The starting design is a nanobody that sits against a largely helical surface of its target, a DUF892 family protein from Persicimonas caeni.

Target sequence: MHSPTHREETMVFGKKKQHIDNLNDLYSQQLQEQYSVENEYLDLLADLNETASLANLKEALVEERRRTEQHRETIERICRRRNLDPEGHSSKGMKALTKSVGDAIDVDGEPAVRDLVIMTLLRRVKQFEGSGFEMLRTYADKLGFDEDARDHQKMVEEENVATAQLADVADNKILKGLKTYD

Starting nanobody: QVQLVESGGGPVEAGGSLRLSCAASGRTDDIYMMAWFRQAPGKEREFLSVLRKHISRASIADSVKGRFTMSRDPAKITVYLQMNGLKPEDTAVYYCAAVRNSTLEDVITGTASFDWGQGTQVTVSS

Predicted complex (target, then binder):
């Protein structure tokens, strides 16, 4: 009548796969993955801040870090409400994306062009981050976790504002000073 | 809950070379930087080099630039310190360190929150 699934649960330590049977389990796993997303982004931001040349870009990256730290704290609060350890799952997708961005900017070249590469690649990273919050909002809403849903929605809105701020730096601070030849 | 295991130390003659390695295991997902330090007898721990998560270029202390290089094997979460042209003054205990949440400046100045390995002895004879 009852038997183990195809996945045998053999140990707590190591690489045991999570068991997901319902939306609450999925929500919990995705919260943990989003925590990983924020941590990976913070590490990338530290590297970008050391790499960026234009003062306005460095200032924008500091604000990105501050906001991302606040979002990480919000995820921690949500996890506490759910009696959940935030560190249960990592985002392999974000790890790969942030490594790819790091590799792309780890080159020699004109500093202003490298700053523009930073801005261009951050669009992909912020899309990945923002879609995670939107997904979590949708799941929280369906689960009746109204406070969680409001927290996720606020972070979606803050991501949209942040994206506009970065676009302004690219358009009005980097591109205006860029040589087209040389 | 990260474990750092250094290896590759030992006696070497002046002018010789050694390759130190440091394998990280346990909770490694949130390690941002890996660093090498050394401590000579009677001296404070000295920064040597650091690798950041996404940047392949190591930051190397001026005192050893040109002689020491740092690298990693991402498949094993292992970092290496290649030491060439060794001198008696390089005699020290060499430490691997992991850093989770600090700036590059804090690492270079030794003020970061480090997870340390046990160290490996390098002894350079003339």

Numbering runs sequentially along each chain, not by an antibody scheme. In the binder's CDR1, R27 and D29 form salt bridges with target E87 and K95, while Y32 lies against target D43, A46 and D47. CDR2, from R52 to R57, meets a mostly acidic surface that includes target E40, D43, D47, E50 and D106. CDR3 adds L104, resting on target E50.

All structures and binding outcomes here come from computation, not from measurement. Each round makes substitutions in the incumbent, the best binder so far.

## Round 1

Binder S56 hydrogen-bonds to target D106, and binder N101 grazes target R65. What does S56->N/N101->S do?

The predicted effect is negative, and the starting design stays. The variant cannot be placed reliably, so contacts do not reveal which substitution is responsible.

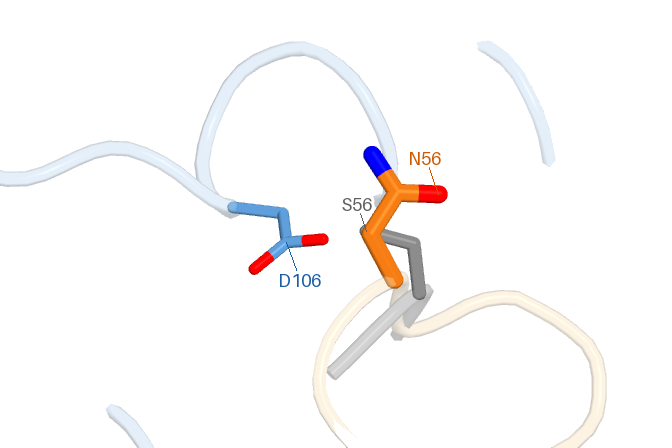
S56->N near target D106, overlaid on the earlier pose, with the old side chain gray, the new one orange and the target blue. The close-ups each come from a single predicted structure, whose polar contacts are dashed; a bond that most other predictions lack is treated as absent in the text.

## Round 2

How does Y32->Q/H54->F/T103->S/L104->T fare? Y32 and H54 both touch target D43 and hydrogen-bond to D47, with H54 also against target L44 and T98. Binder T103 has no steady partner, and L104 meets target E50.

The predicted effect is positive, and all four substitutions carry forward. F54 gives up the side-chain hydrogen bond but keeps histidine's packing and adds target K99. Q32 hydrogen-bonds to the backbone of target D43, T104 to target E50, and binder K53 gains a backbone hydrogen bond with target D47. A larger, nonpolar ring may suit the surface around target L44, though no substitution is isolated.

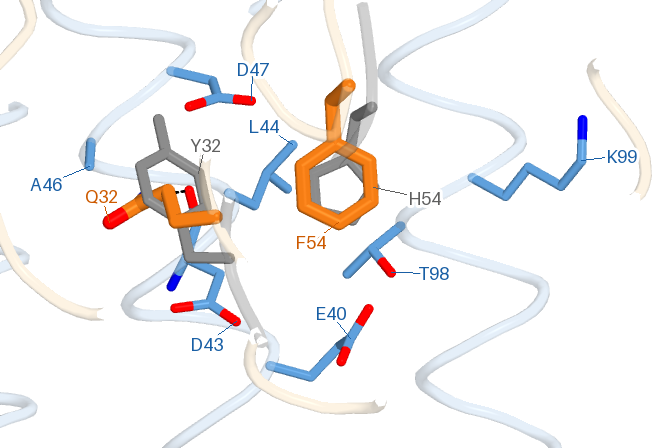
H54->F and Y32->Q among target D43, L44, D47, T98 and K99.

## Round 3

Binder D30 has no lasting contact, while S56 and R57 both engage target D106, with R57 near the like charge of target R114. What follows from D30->R/S56->N/R57->T?

This variant becomes the incumbent, with a positive predicted effect. R30 pairs with target E87, N56 hydrogen-bonds to target D103, and T57 rests on target V107, although binder I55 leaves target I105. The new salt bridge or relief of repulsion could explain the gain. N56 also appears in round 1, so its context seems to matter.

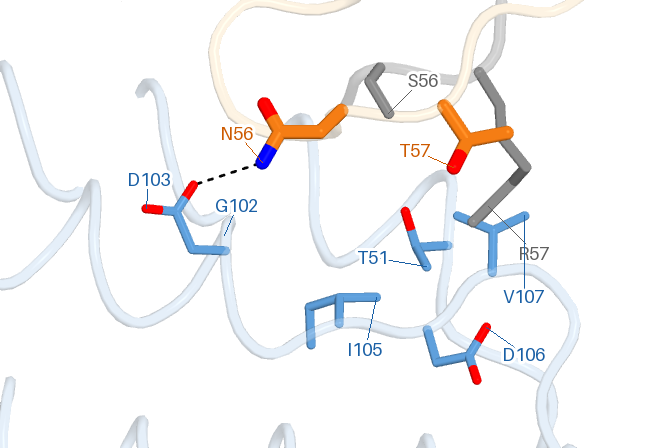
R57->T and S56->N beside target D103, D106 and V107.

## Round 4

What happens with R27->I/M33->A, given that R27 forms a salt bridge with target E87 and M33 has no steady target contact?

The effect is predicted to be positive, and both substitutions are kept. Neither new residue holds a target contact, but binder R30 moves from target E87 to a salt bridge with D43, also packing against and hydrogen-bonding to target N39. The benefit may be indirect, through a resettling of CDR1.

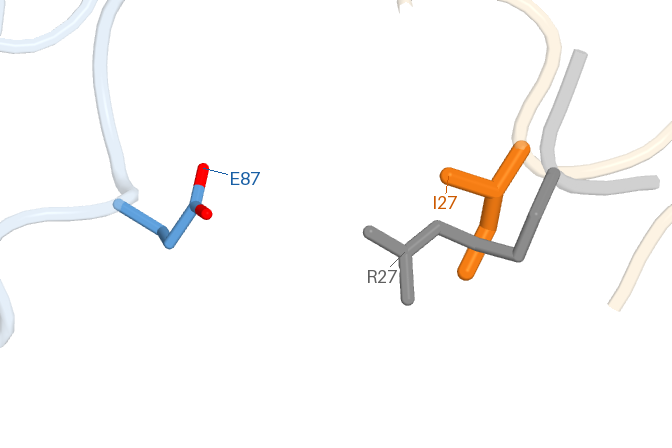
R27->I with target E87.

## Round 5

Binder R52 pairs with target D47 and E50, and F54 lies among target D43, L44, D47, T98 and K99. N56 and T57 meet target D103 and V107. How does R52->F/F54->Y/N56->Y/T57->W compare?

Its predicted effect is strongly negative, so the round 4 design remains the incumbent. No dependable pose emerges. Losing a positive charge beside two carboxylates while adding several bulky rings plausibly spoils the fit.

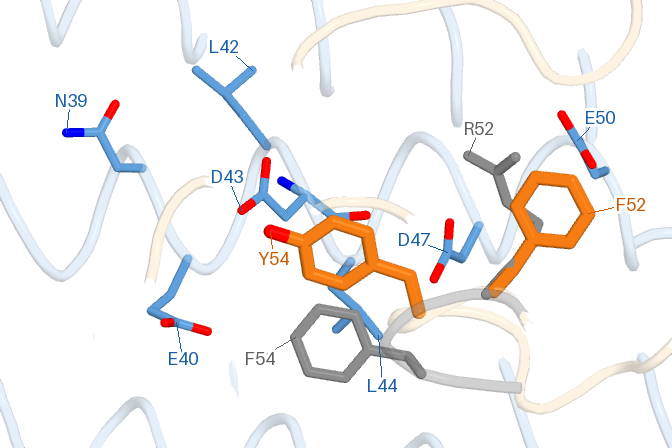
F54->Y and R52->F, overlaid on the earlier pose, near target D43, L44, D47 and E50.

## Round 6

What comes of D29->E/R30->G/F54->H/V99->T? D29 pairs with target K95, R30 holds target N39 and D43, F54 spans target L44 to K99, and binder V99 has no steady partner.

The predicted effect is large and negative, and the incumbent stays. E29, G30 and T99 make no lasting contacts, H54 misses target K99, and binder R52 loses its salt bridge to target E50. The loss of several charge pairs probably contributes. Even glutamate, with aspartate's charge, does not retain target K95 in this setting.

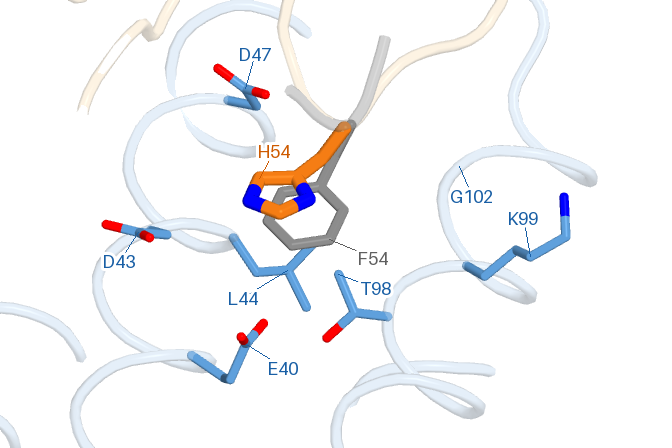
F54->H amid target D43, L44, D47, T98 and K99.

## Round 7

Binder D29, R30 and Q32 make polar contacts with target K95, N39, D43 and D47, and binder I55 leans on that same D47. Where does D29->Q/R30->N/Q32->L/I55->T lead?

It leads to a strongly negative predicted effect and is dropped. The pose is uncertain, but neutral amides cannot form salt bridges and leucine's side chain cannot hydrogen-bond, so CDR1 may lose much of its grip.

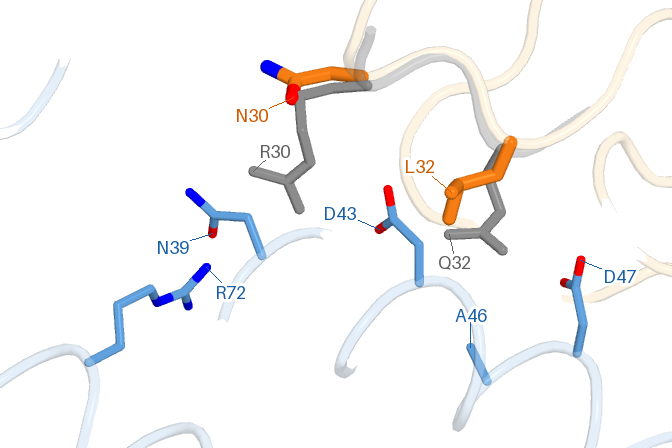
Q32->L and R30->N, overlaid on the earlier pose, by target N39, D43 and D47.

## Round 8

Q32 hydrogen-bonds to target D47 and the backbone of D43, while F54 reaches from those residues to target K99. What is the effect of Q32->R/F54->H?

In the prediction it is sharply negative, leaving the incumbent in place. R32 forms a salt bridge with target D43 and touches A46, but the glutamine's hydrogen bonds disappear. H54 lacks the target K99 contact, and binder R30 loses its hydrogen bond to target N39. An extra charge pair apparently cannot offset these losses.

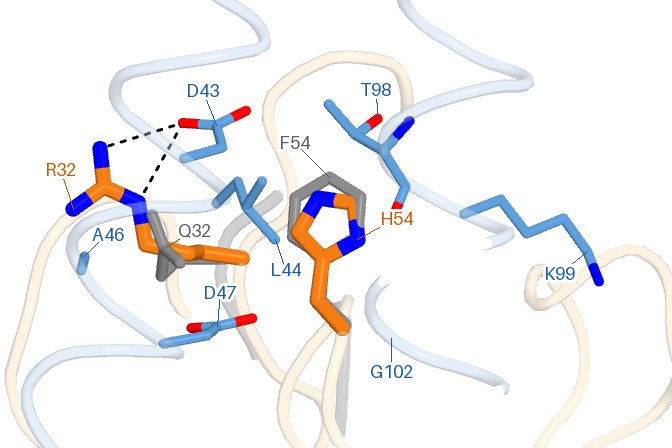
F54->H and Q32->R with target D43, A46, D47 and K99.

## Round 9

How does the binder respond to D29->G/R30->W/R52->T/K53->H? D29 pairs with target K95, and the three basic residues share salt bridges with target E40, D43, D47 and E50.

A heavily negative predicted effect rules the variant out. It has no trustworthy placement, perhaps because all four side chains that supply the incumbent's salt bridges are gone.

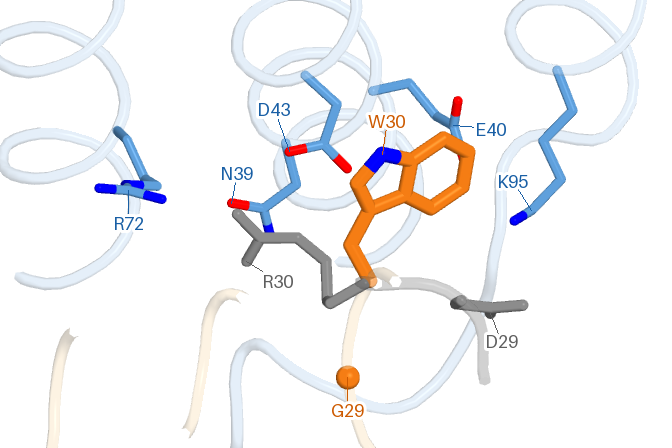
R30->W and D29->G, overlaid on the earlier pose, near target N39, D43 and K95.

## Round 10

Binder D29 and R30 pair with target K95 and D43, and F54 and I55 both press against target D47. What does D29->S/R30->D/F54->Y/I55->K bring?

The predicted effect is strongly negative, and nothing carries forward. The new contacts are uncertain. Reversing the charge at binder position 30 could repel target D43, while serine gives up the charge that complements target K95.

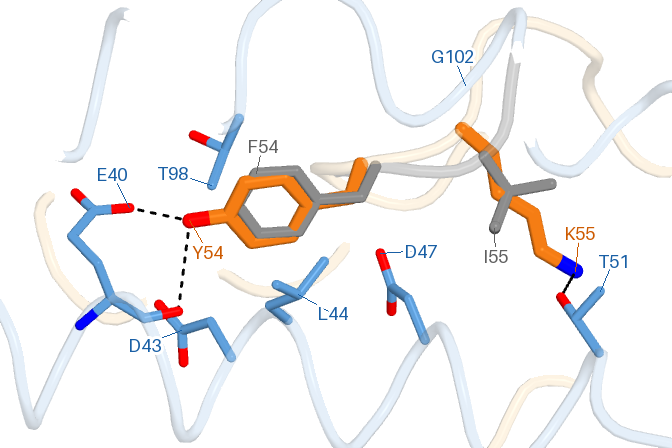
F54->Y and I55->K beside target D43, L44, D47 and T51.

## Round 11

What results from R30->S/Q32->R/F54->N? All three original residues touch target D43, with R30 also on target N39, Q32 on target D47, and F54 extending to target T98 and K99.

The incumbent holds, as the predicted effect is steeply negative. R32 pairs with target D43 and D47, and N54 hydrogen-bonds to both but reaches neither T98 nor K99. S30 has no steady partner, and salt bridges to target K95, E50 and E40 vanish. New local polar contacts seem a poor trade for a broader interface.

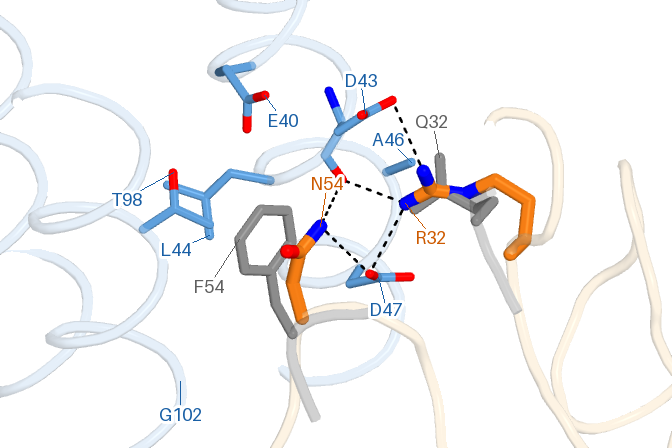
F54->N and Q32->R among target D43, L44, D47 and T98.

## Round 12

R30 holds target N39 and D43, F54 covers the patch around target L44, T57 touches target V107, and binder S103 brushes target E50. How does R30->K/F54->L/T57->I/S103->A turn out?

The predicted effect is very negative, and the variant is discarded. K30 only skims target N39 and L54 misses target K99, while I57 and A103 keep their predecessors' contacts. Binder I55 gains contacts with target D47 and L48, but salt bridges to target K95, E50 and E40 are lost. Shape may matter here: lysine lacks arginine's broad hydrogen-bonding head, and leucine lacks a flat ring.

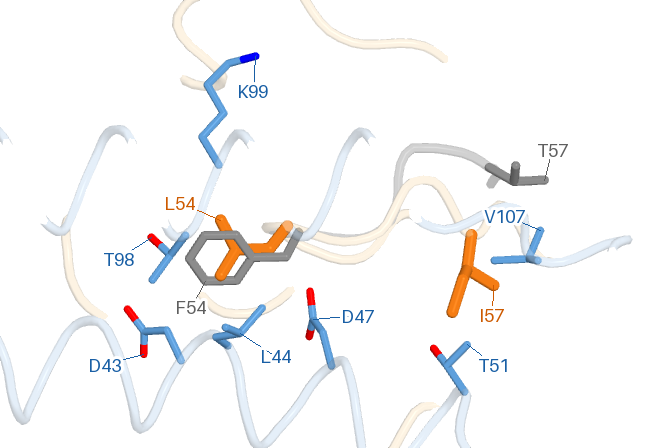
F54->L and T57->I with target L44, T98, K99 and V107.

## Round 13

What does R30->S/Q32->R/F54->N/A58->P do? R30, Q32 and F54 gather around target D43, whereas A58 has no stable target contact.

Its predicted effect is strongly negative, so the incumbent continues. No reliable pose is found. The first three substitutions repeat round 11 and probably carry the same costs, which proline does not make good.

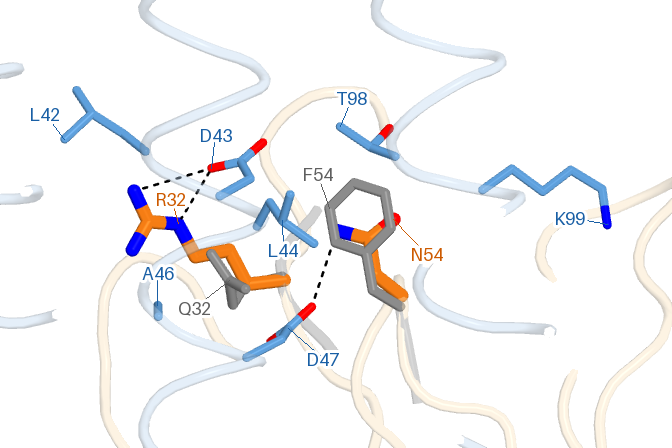
F54->N and Q32->R near target D43, A46, D47 and K99.

## Round 14

Binder D29 pairs with target K95, K53 bridges target E40 and D43, and F54 sits against target L44 and its neighbours. What is the outcome of D29->S/K53->L/F54->M?

A large negative effect is predicted, and the set is rejected. The binding geometry is unresolved. Removing two charged partners and swapping a rigid ring for a flexible chain could each contribute.

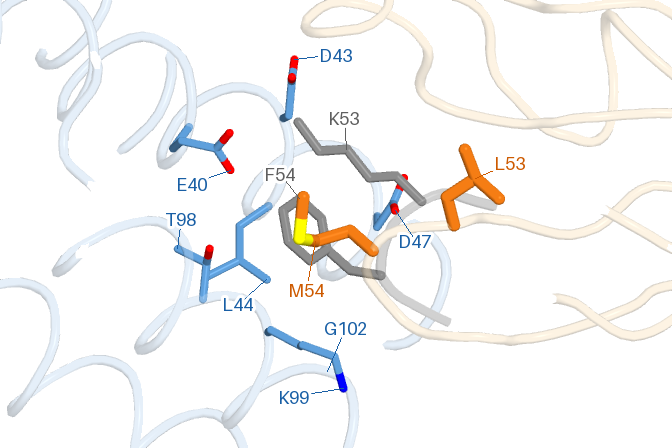
F54->M and K53->L, overlaid on the earlier pose, by target E40, D43 and L44.

## Round 15

How does K53->E/S103->R play out, when K53 forms salt bridges with target E40 and D43 and binder S103 only just reaches target E50?

The predicted effect is deeply negative, and neither substitution is kept. Although the variant has no dependable pose, a glutamate facing two target carboxylates suggests repulsion. A cost from the new arginine cannot be excluded.

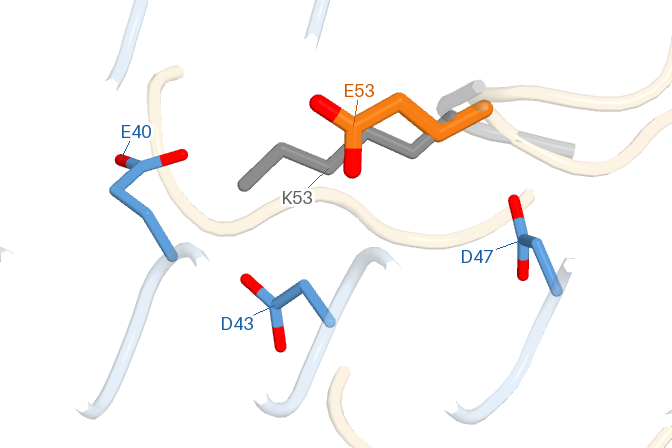
K53->E with target E40, D43 and D47.

## Round 16

Binder Q32 hydrogen-bonds to target D43 and D47, and F54 packs against both as well as target L44, T98 and K99. What follows from Q32->N/F54->N?

The pair has a strongly negative predicted effect and is set aside. The shorter N32 scarcely reaches target D47. N54 hydrogen-bonds to target D43 and D47 but leaves T98 and K99. Binder N56 picks up target G102, while binder R30 loses target N39 and D43. The smaller side chains may fail to support the surrounding contacts.

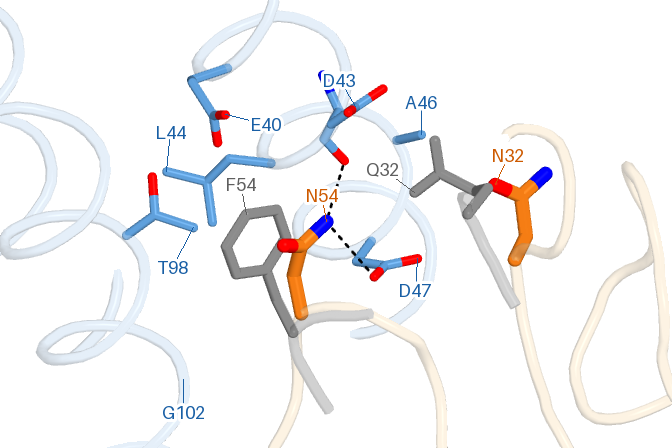
F54->N and Q32->N amid target D43, L44, D47 and T98.

## Round 17

What happens under K53->N/F54->R? K53 pairs with target E40 and D43, and F54 touches target D43, L44, D47, T98 and K99.

The predicted effect is negative by a wide margin, and the incumbent stands. With no reliable pose, the reason is tentative: asparagine cannot replace lysine's salt bridges, and arginine may sit poorly beside the target's nonpolar L44 and positive K99.

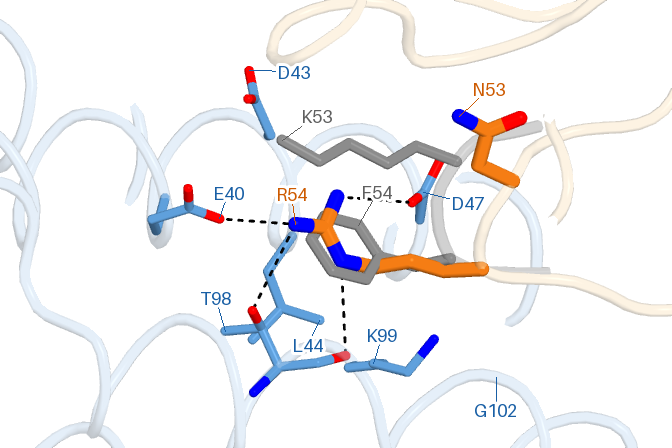
F54->R and K53->N near target E40, D43, L44 and K99.

## Round 18

R30 engages target N39 and D43, F54 covers the target L44 patch, N56 hydrogen-bonds to target D103, and binder S103 grazes target E50. How does R30->D/F54->H/N56->S/S103->T fare?

The effect is predicted to be strongly negative, so the incumbent is retained. The variant's placement is uncertain. An acid near target D43 is a plausible liability, as is the smaller ring at binder position 54.

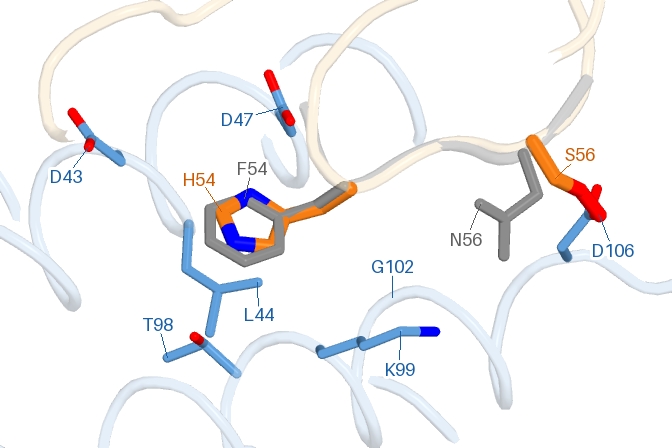
F54->H and N56->S beside target D43, D47, K99 and D106.

## The resulting design

The best design overall is the one from round 4, predicted to be far better than the start. It carries R27->I/D30->R/Y32->Q/M33->A/H54->F/S56->N/R57->T/T103->S/L104->T, and its interface is modelled with confidence.

Final nanobody: QVQLVESGGGPVEAGGSLRLSCAASGITDRIQAMAWFRQAPGKEREFLSVLRKFINTASIADSVKGRFTMSRDPAKITVYLQMNGLKPEDTAVYYCAAVRNSSTEDVITGTASFDWGQGTQVTVSS

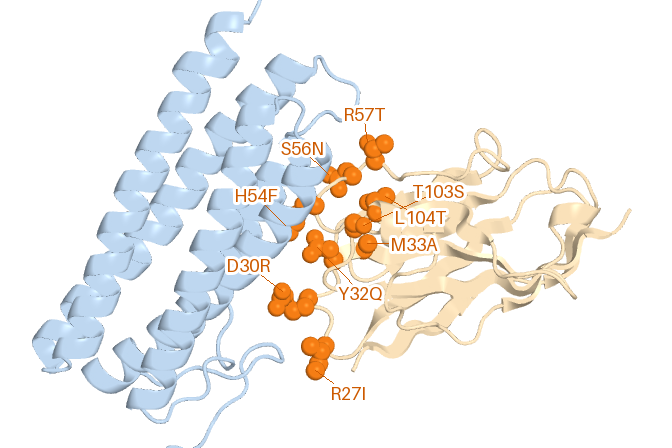
The whole final complex, with the target pale blue, the binder pale orange and side chains that differ from the start as orange spheres.

## What this target wants

The predictions favor a binder whose CDR1 and CDR2 meet the target's acidic stretch of E40, D43, D47 and E50 with well-placed positive charges: arginine at binder positions 30 and 52, and lysine at 53. Binder D29 supplies the opposite charge for target K95. At the centre, they favor phenylalanine at binder position 54, reaching across target L44, T98 and K99, and glutamine at 32, long enough to hydrogen-bond to both target D43 and D47. Small polar residues line the edge, with binder N56, T57 and T104 meeting target D103, V107 and E50.

The predictions disfavor variants that remove or reverse those charges, put arginine, leucine or asparagine at binder position 32, or replace binder F54, even with tyrosine or leucine. Because every round changes several residues together, these preferences are inferred from combinations. Taken together, they favor keeping the whole network of salt bridges around the phenyl ring over trading part of it for a new local contact.